# Fitting a helical minibinder to a Helicobacter GP-PDE domain protein

How do you cover an oily patch that is ringed with charges? On this GP-PDE domain-containing protein from Helicobacter, two phenylalanines, an isoleucine and a methionine lie among acids, amides and an arginine. Nonpolar groups benefit from being shielded from water, while their polar neighbors need either water or a partner.

Target sequence: MIIIGYYPIVSESFSKISDIEGIDNTQGLVWFDSSDDKMFFLSRFCLQNNVPYAVKIENIKDLLIYANLKAKYVLLQKSPEKYQKIAETYLLDTKILYIIEEIEEIEEIAKMGIDGVIFEQVLC

Starting binder, 77 residues: SIEEKIAAAIEELKKRGFSQNIVNFSTEMKAEISALLARAEEEGEGGSEAGRKLAERLREKLRMLYEIIMSLLRKRQ

A model of the two together, with the target as the first chain:
Amino acid sequence: MIIIGYYPIVSESFSKISDIEGIDNTQGLVWFDSSDDKMFFLSRFCLQNNVPYAVKIENIKDLLIYANLKAKYVLLQKSPEKYQKIAETYLLDTKILYIIEEIEEIEEIAKMGIDGVIFEQVLC
Amino acid sequence: SIEEKIAAAIEELKKRGFSQNIVNFSTEMKAEISALLARAEEEGEGGSEAGRKLAERLREKLRMLYEIIMSLLRKRQ
């Protein structure tokens, strides 16, 4: 299981961006809400420039689209088991991160077979 | 035309010192959508309803691209 944002585990830093200027000046992984990715402008720019990125999504359609656009992660607040089943069915390279607040949540998420978790404070 | 407005907006990105990556990406997106639009318009003129509907959706995408570029320009005023 991937664990992001829990000391002492070394993990990627996530930089929130709202436009493509923010991407040019960022080292490491950028992230954005799918609602901010008009016309897939941010995701297409990341793909073309080999910038690793994550997208916060709210539906399965977006999982499939962003996996084809080679998102490194998708970020979920709900129903991670439904998304994980689809990702495994189609052997998607994109990894699913469930957003958690407390370390005690990890055991239940691990029992569901989810790719990983990310602590909410990493996304602030 | 919307395509001429986008071309002018891309030139303004260059003048205001936006990175070459941003200018190139914006140019490529315009070219990609414009090429698809031209094909869809040809099909629509040939009587295809699907071609006419696709052309309208692609015109909407060009308008959205214009607004995205104009938003970038407004931030750097």
């Amino acid at each position: 299981m991937i664990i992001i944002g829990y000391y002492p585990i070394v993990s990627e830093s996530f930089s929130k961006i709202s436009d493509i200027e923010g991407i040019d000046n960022t080292q490491g992984l950028v992230w954005f809400d799918s609602s901010d990715d008009k016309m897939f402008f941010l995701s297409r720019f990341c793909l073309q420039n080999n910038v690793p990125y994550a997208v916060k999504i709210e539906n399965i359609k977006d999982l499939l689209i962003y996996a084809n656009l080679k998102a490194k992660y998708v970020l979920l607040q709900k129903s991670p088991e439904k998304y994980q089943k689809i990702a495994e069915t189609y052997l998607l390279d994109t990894k699913i991160l469930y957003i958690i607040e407390e370390i005690e949540e990890i055991e239940e998420i691990a029992k569901m077979g989810i790719d990983g978790v990310i602590f909410e404070q990493v996304l602030c | 035309s919307i395509e001429e407005k986008i071309a002018a907006a891309i030139e303004e990105l260059k003048k205001r010192g936006f990175s070459q990556n941003i200018v190139n990406f914006s140019t490529e997106m315009k070219a990609e959508i414009s090429a698809l639009l031209a094909r869809a318009e040809e099909e629509g003129e040939g009587g295809s309803e699907a071609g006419r509907k696709l052309a309208e959706r692609l015109r909407e995408k060009l308008r959205m691209l214009y607004e995205i570029i104009m938003s970038l320009l407004r931030k750097r005023q």

All structures and outcomes here are computed rather than measured, so read every effect on binding as a prediction. Each mutant is compared with the template, meaning the best design so far. Target residues are labeled as such, and all others belong to the binder.

## The rim around target Q48 and M39

The first mutant combines E28S and M64A. E28 on helix 2 hydrogen-bonds to target Q48, and M64 on helix 3 rests against target M39. When you put both changes into the binder, predicted affinity rises, and this becomes the template. The smaller side chains only graze the target, but N21 gains a hydrogen bond to target D24, F25 reaches target I20 and M29 meets target R44, while some packing on target M39 and E21 is lost. The helices may settle differently, though neither change can be credited alone.

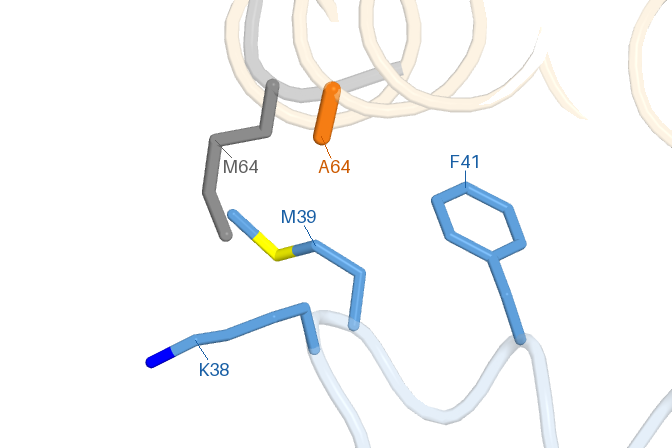
M64A beside target K38, M39 and F41, with the old side chain gray, the new one orange and target residues blue. Here and below, any dashes link polar atoms that lie close in one sampled model; the discussion ignores those that don't recur across predictions.

E60A removes a helix 3 acid that just brushes target M39. It seems to leave predicted affinity intact, and the template stays. Alanine makes similarly faint contact, suggesting that the carboxylate contributes little.

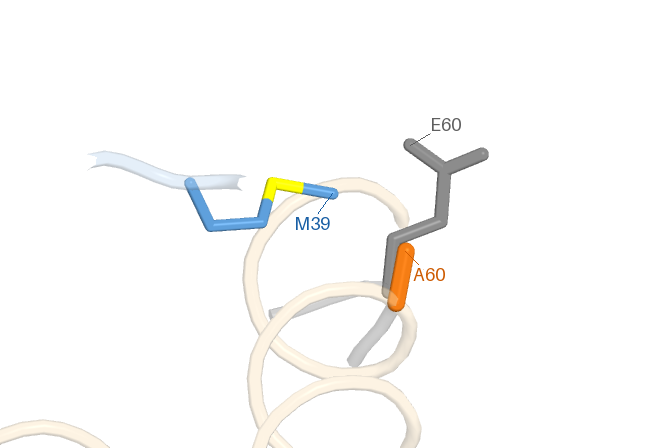
E60A near target M39.

## Helix 2 and the outer surface

F25K replaces a helix 2 ring nestled among target I20, F41, R44, F45 and Q48. Predicted affinity following this change, with the template as reference, decreases sharply. The mutant cannot be placed reliably on the target, so its contacts are unknown. A charged amine is probably a poor occupant for this largely nonpolar hollow.

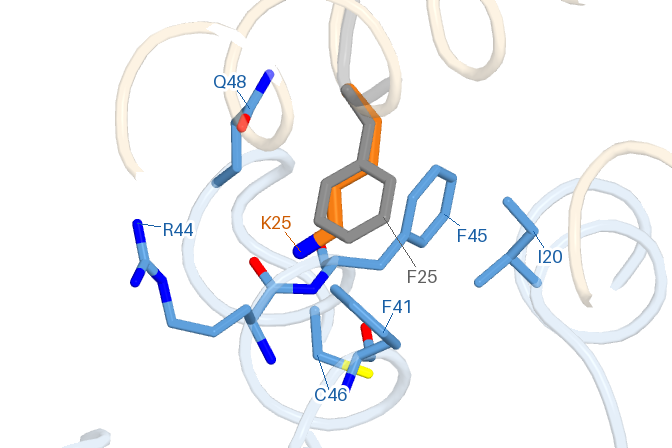
F25K overlaid on the template's pose, with target I20, F41, R44, F45, C46 and Q48.

E3R on helix 1 and E42A on helix 2 alter residues with no lasting hold on the target. For this mutant, the interface is predicted to bind about as well as before, and neither change is kept. The new residues also make no stable contact, which likely explains the indifference.

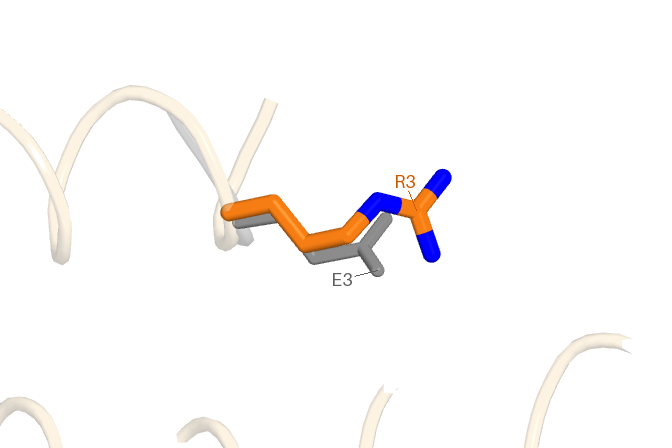
E3R, with no target residue near enough to draw.

E32Y replaces the helix 2 glutamate that forms a salt bridge with target R44. When you put it into the binder, computed affinity falls. Tyrosine lies against the arginine and S28 gains a hydrogen bond to target Q48, but F25 loses that glutamine and K61 loses target M39. Ring packing apparently cannot repay the lost charge pair.

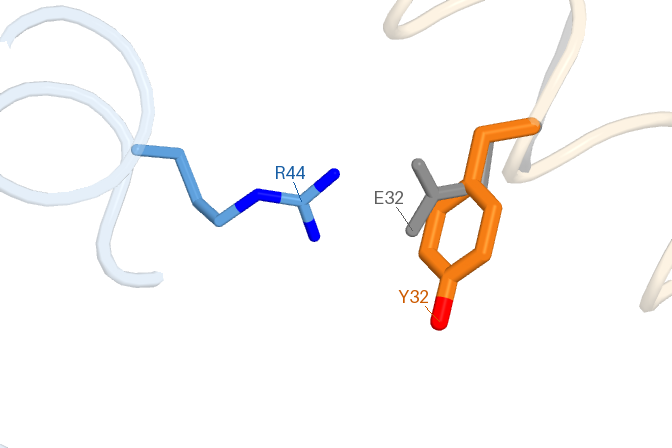
E32Y beside target R44.

N24S shortens a helix 2 residue that only skims target Q48. It seems to diminish predicted affinity. Serine skims the same glutamine, so the contacts do not explain the loss.

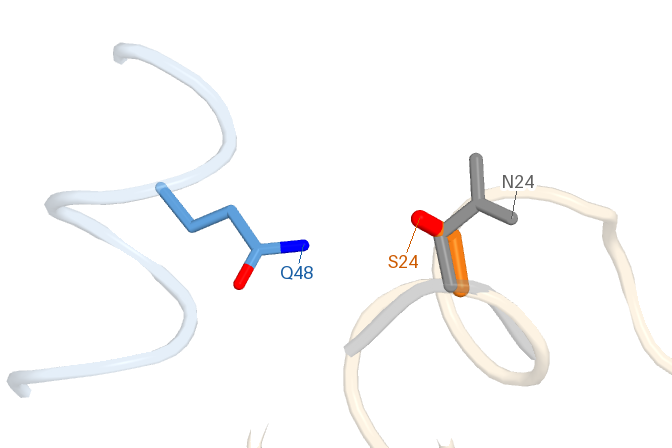
N24S near target Q48.

## Target M39 and the aromatic patch

K61A trims a helix 3 lysine that leans on target M39. Modeled affinity following this change increases, and the mutant becomes the template. Alanine keeps the contact, A64 now packs against the same methionine, and S28 hydrogen-bonds to target Q48. Removing a flexible, charged chain may let the helix sit more comfortably on nonpolar surface.

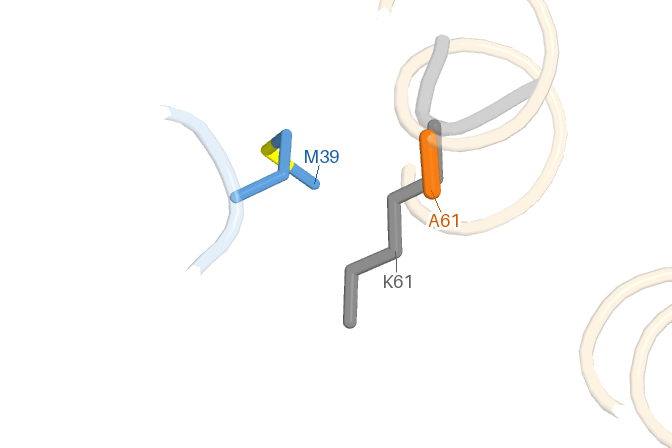
K61A beside target M39.

F25W and L65W enlarge two residues that share target F41, with F25 also touching target I20, R44, F45 and Q48. For this mutant, the interface is predicted to bind far worse. Both tryptophans meet target F41, but W25 misses target R44 and Q48, I33 leaves target F41 and L72 leaves target I20. The added bulk may prop the surfaces apart, though the blame cannot be divided.

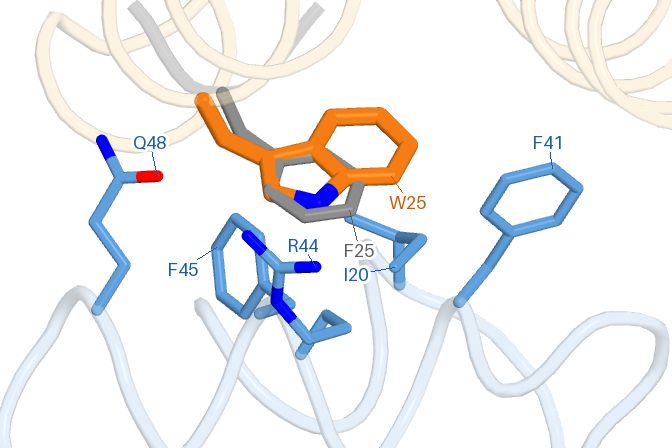
F25W among target I20, F41, R44, F45 and Q48.

The next mutant pairs F25W, in that same hollow, with S28T, at the serine that hydrogen-bonds to target Q48. When you put these into the binder, expected affinity falls. Threonine keeps the bond and adds packing, while W25 again misses target R44 and Q48, and I22, A64 and L72 lose contacts. The recurring pattern suggests that tryptophan fits poorly, although it is never tested alone.

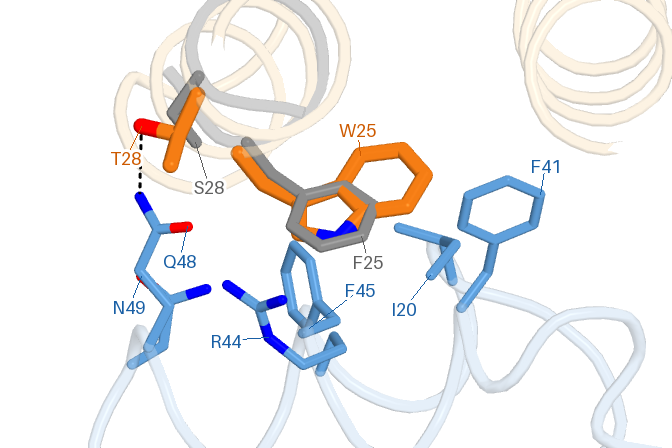
F25W and S28T with target I20, F41, R44, F45, Q48 and N49.

F25V instead puts a small, branched side chain where the ring spans from target I20 to Q48. It seems to diminish predicted affinity greatly. Valine retains the ring's other partners but cannot reach target I20. The hydrogen bonds from N21 and S28 disappear, and extra packing by F18 and I68 does not compensate. This position appears to need phenylalanine's shape as well as its oiliness.

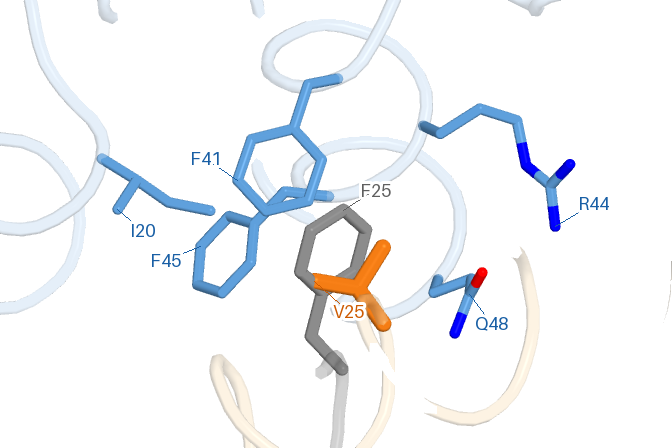
F25V among target I20, F41, R44, F45 and Q48.

## Around target I20

I22R brings a charge to a helix 2 position packed against target I20, E21, D24 and F45. Predicted affinity following this change decreases steeply. Arginine still touches target I20 and F45, hydrogen-bonds to the backbone of target I20 and forms a salt bridge with target D24. However, S19 and N21 both lose their hydrogen bonds to that aspartate, so the new bridge may displace more than it supplies.

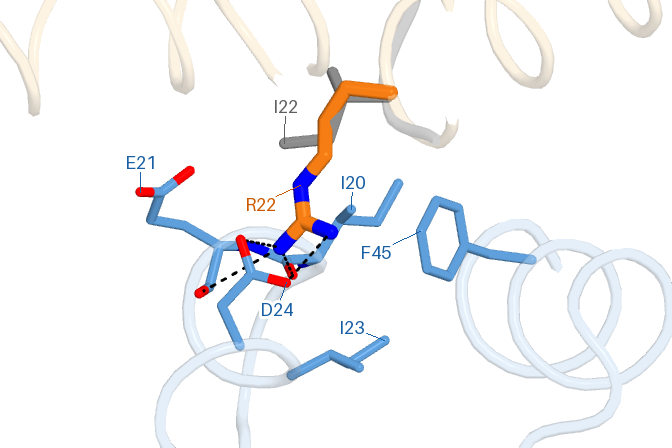
I22R with target I20, E21, I23, D24 and F45.

I68M changes a helix 3 residue that contacts target F41. For this mutant, the interface is predicted to bind better, and it becomes the template. Methionine spans target I20 and F41, while F18 gains contact with target E21 and L72 with target D19. A longer, unbranched chain can probably reach nonpolar surface that isoleucine leaves uncovered.

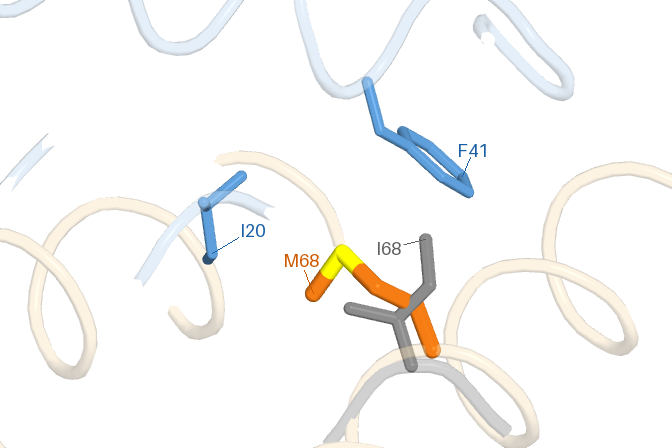
I68M beside target I20 and F41.

## Along helix 3

A64Q lengthens an alanine that now sits against target M39 and F41. When you put it into the binder, predicted affinity holds, and the template keeps alanine. Glutamine touches the same pair, so its extra atoms apparently add little.

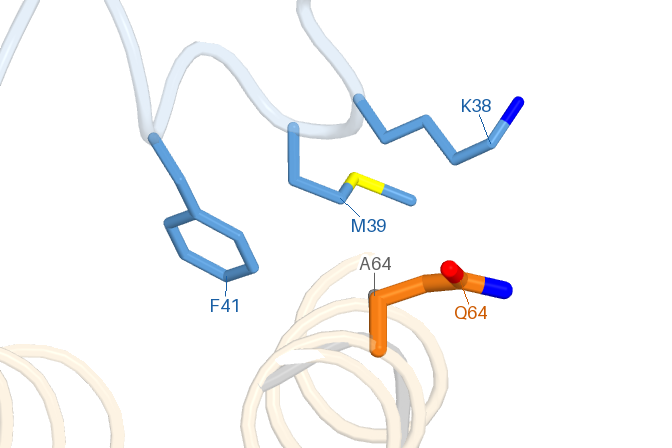
A64Q with target K38, M39 and F41.

A61F places a ring where alanine meets target M39. It seems to diminish modeled affinity. Phenylalanine reaches target F41 as well, but F25 loses target I20 and L72 loses target D19. The ring may win its local contact by shifting the rest of the binder.

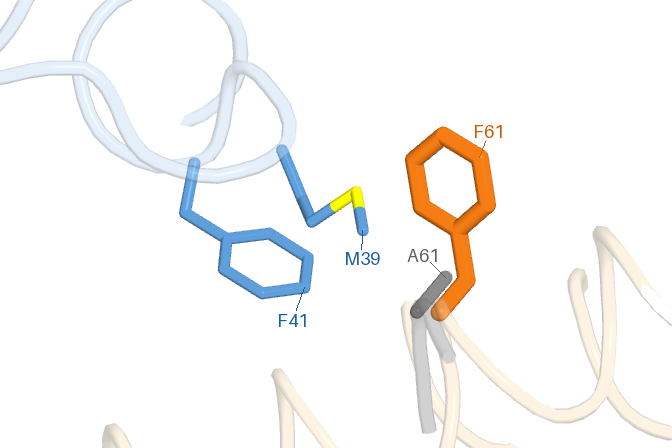
A61F beside target M39 and F41.

L72D swaps a leucine lying against target D19 and I20 for an acid. Computed affinity following this change, relative to the template, decreases. The new carboxylate sits close to target D19, and F18, F25 and A64 lose contacts. Repulsion between like charges and lost nonpolar cover are the likely costs.

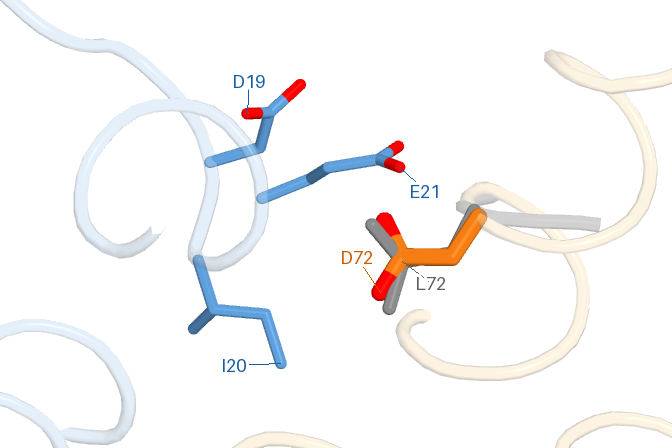
L72D near target D19, I20 and E21.

## Around target F45 and F41

I22F and I33V both alter helix 2, where I22 touches target I20, E21 and F45, and I33 touches target F41. For this mutant, the interface is predicted to bind much worse. F22 keeps its neighbors and adds target D24, but V33 falls short of the target, and contacts at F18 and L72 are disturbed. Crowding at one position, a gap at the other, or both could be responsible.

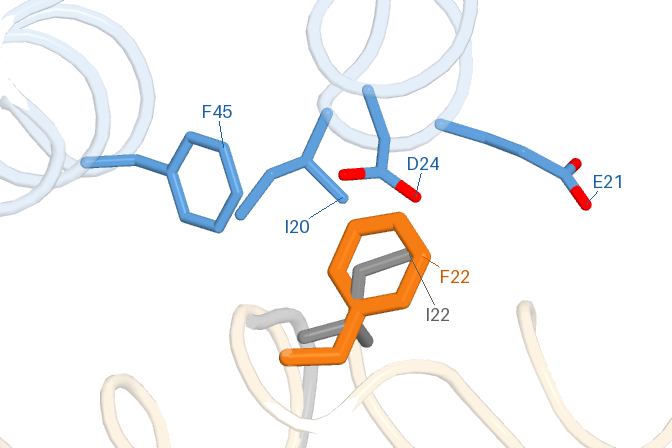
I22F with target I20, E21, D24 and F45.

A61I puts a branched chain in place of the alanine against target M39. When you put it into the binder, expected affinity holds, and the template is unchanged. Isoleucine adds target F41, as phenylalanine does, but without the losses elsewhere. The position seems to accept moderate nonpolar bulk more readily than a ring or a lysine.

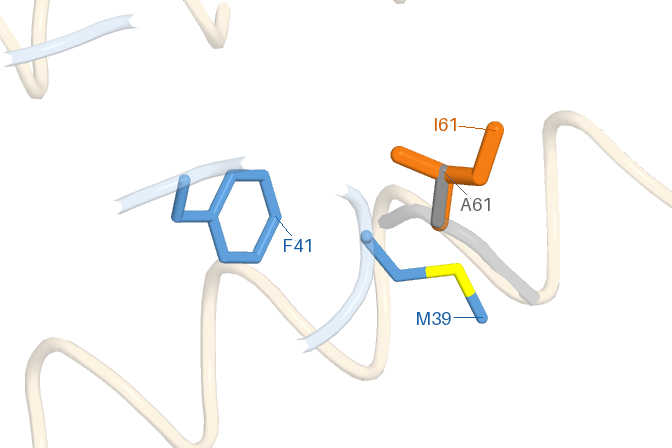
A61I beside target M39 and F41.

N21L and M29I come together on helix 2. N21 hydrogen-bonds to target D24 and touches target F45 and N49, while M29 lies across target F41 and R44. The pair seems to diminish predicted affinity. Leucine keeps the packing but cannot make the hydrogen bond, and isoleucine no longer reaches target R44. Either loss could matter, as could the contacts shed by F25 and L72.

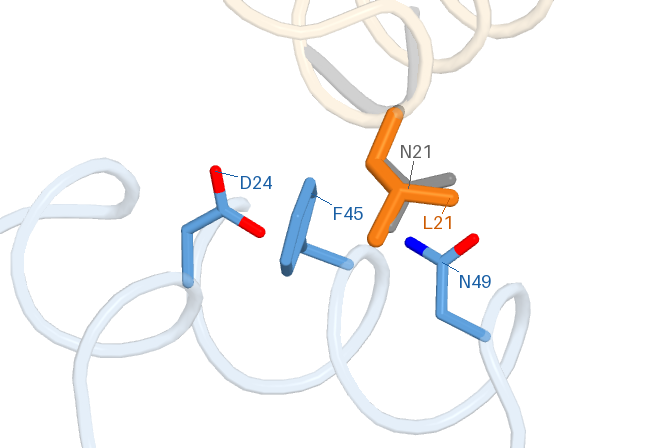
N21L with target D24, F45 and N49.

## The whole interface

The best design carries E28S, K61A, M64A and I68M. It is predicted to bind far better than the start, and its interface is modeled with confidence.

Final sequence: SIEEKIAAAIEELKKRGFSQNIVNFSTSMKAEISALLARAEEEGEGGSEAGRKLAERLREALRALYEMIMSLLRKRQ

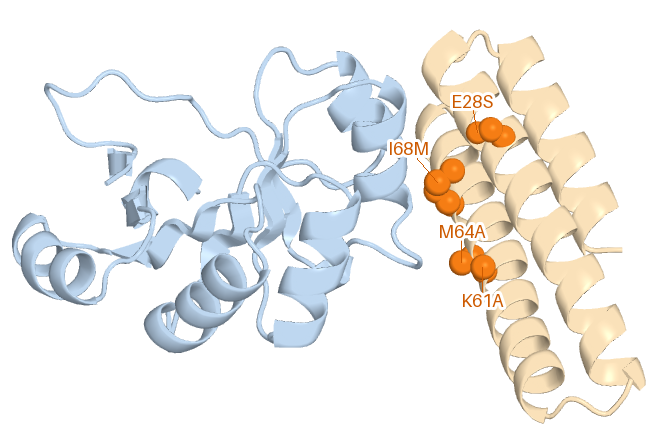
The final complex, with the target pale blue, the binder pale orange and side chains that differ from the start as orange spheres.

For this target, the predictions favor a closely fitted nonpolar center. Phenylalanine at 25 outperforms every replacement tried, and I22, M29, I33 and L65 pack around it. Flexible methionine at 68 bridges target I20 and F41, and leucine at 72 covers target I20. Facing target M39, alanine is enough at 61 and 64.

At the rim, the favored design pairs E32, K75 and R76 with target R44, D19 and E21 respectively, although only the first bridge is tested. Small polar residues supply hydrogen bonds, from S19 and N21 to target D24 and from S28 to target Q48. The predictions argue against positive charge at 22 or 25, an acid at 72, rings at 32 or 61, and changes that gain one contact by loosening others.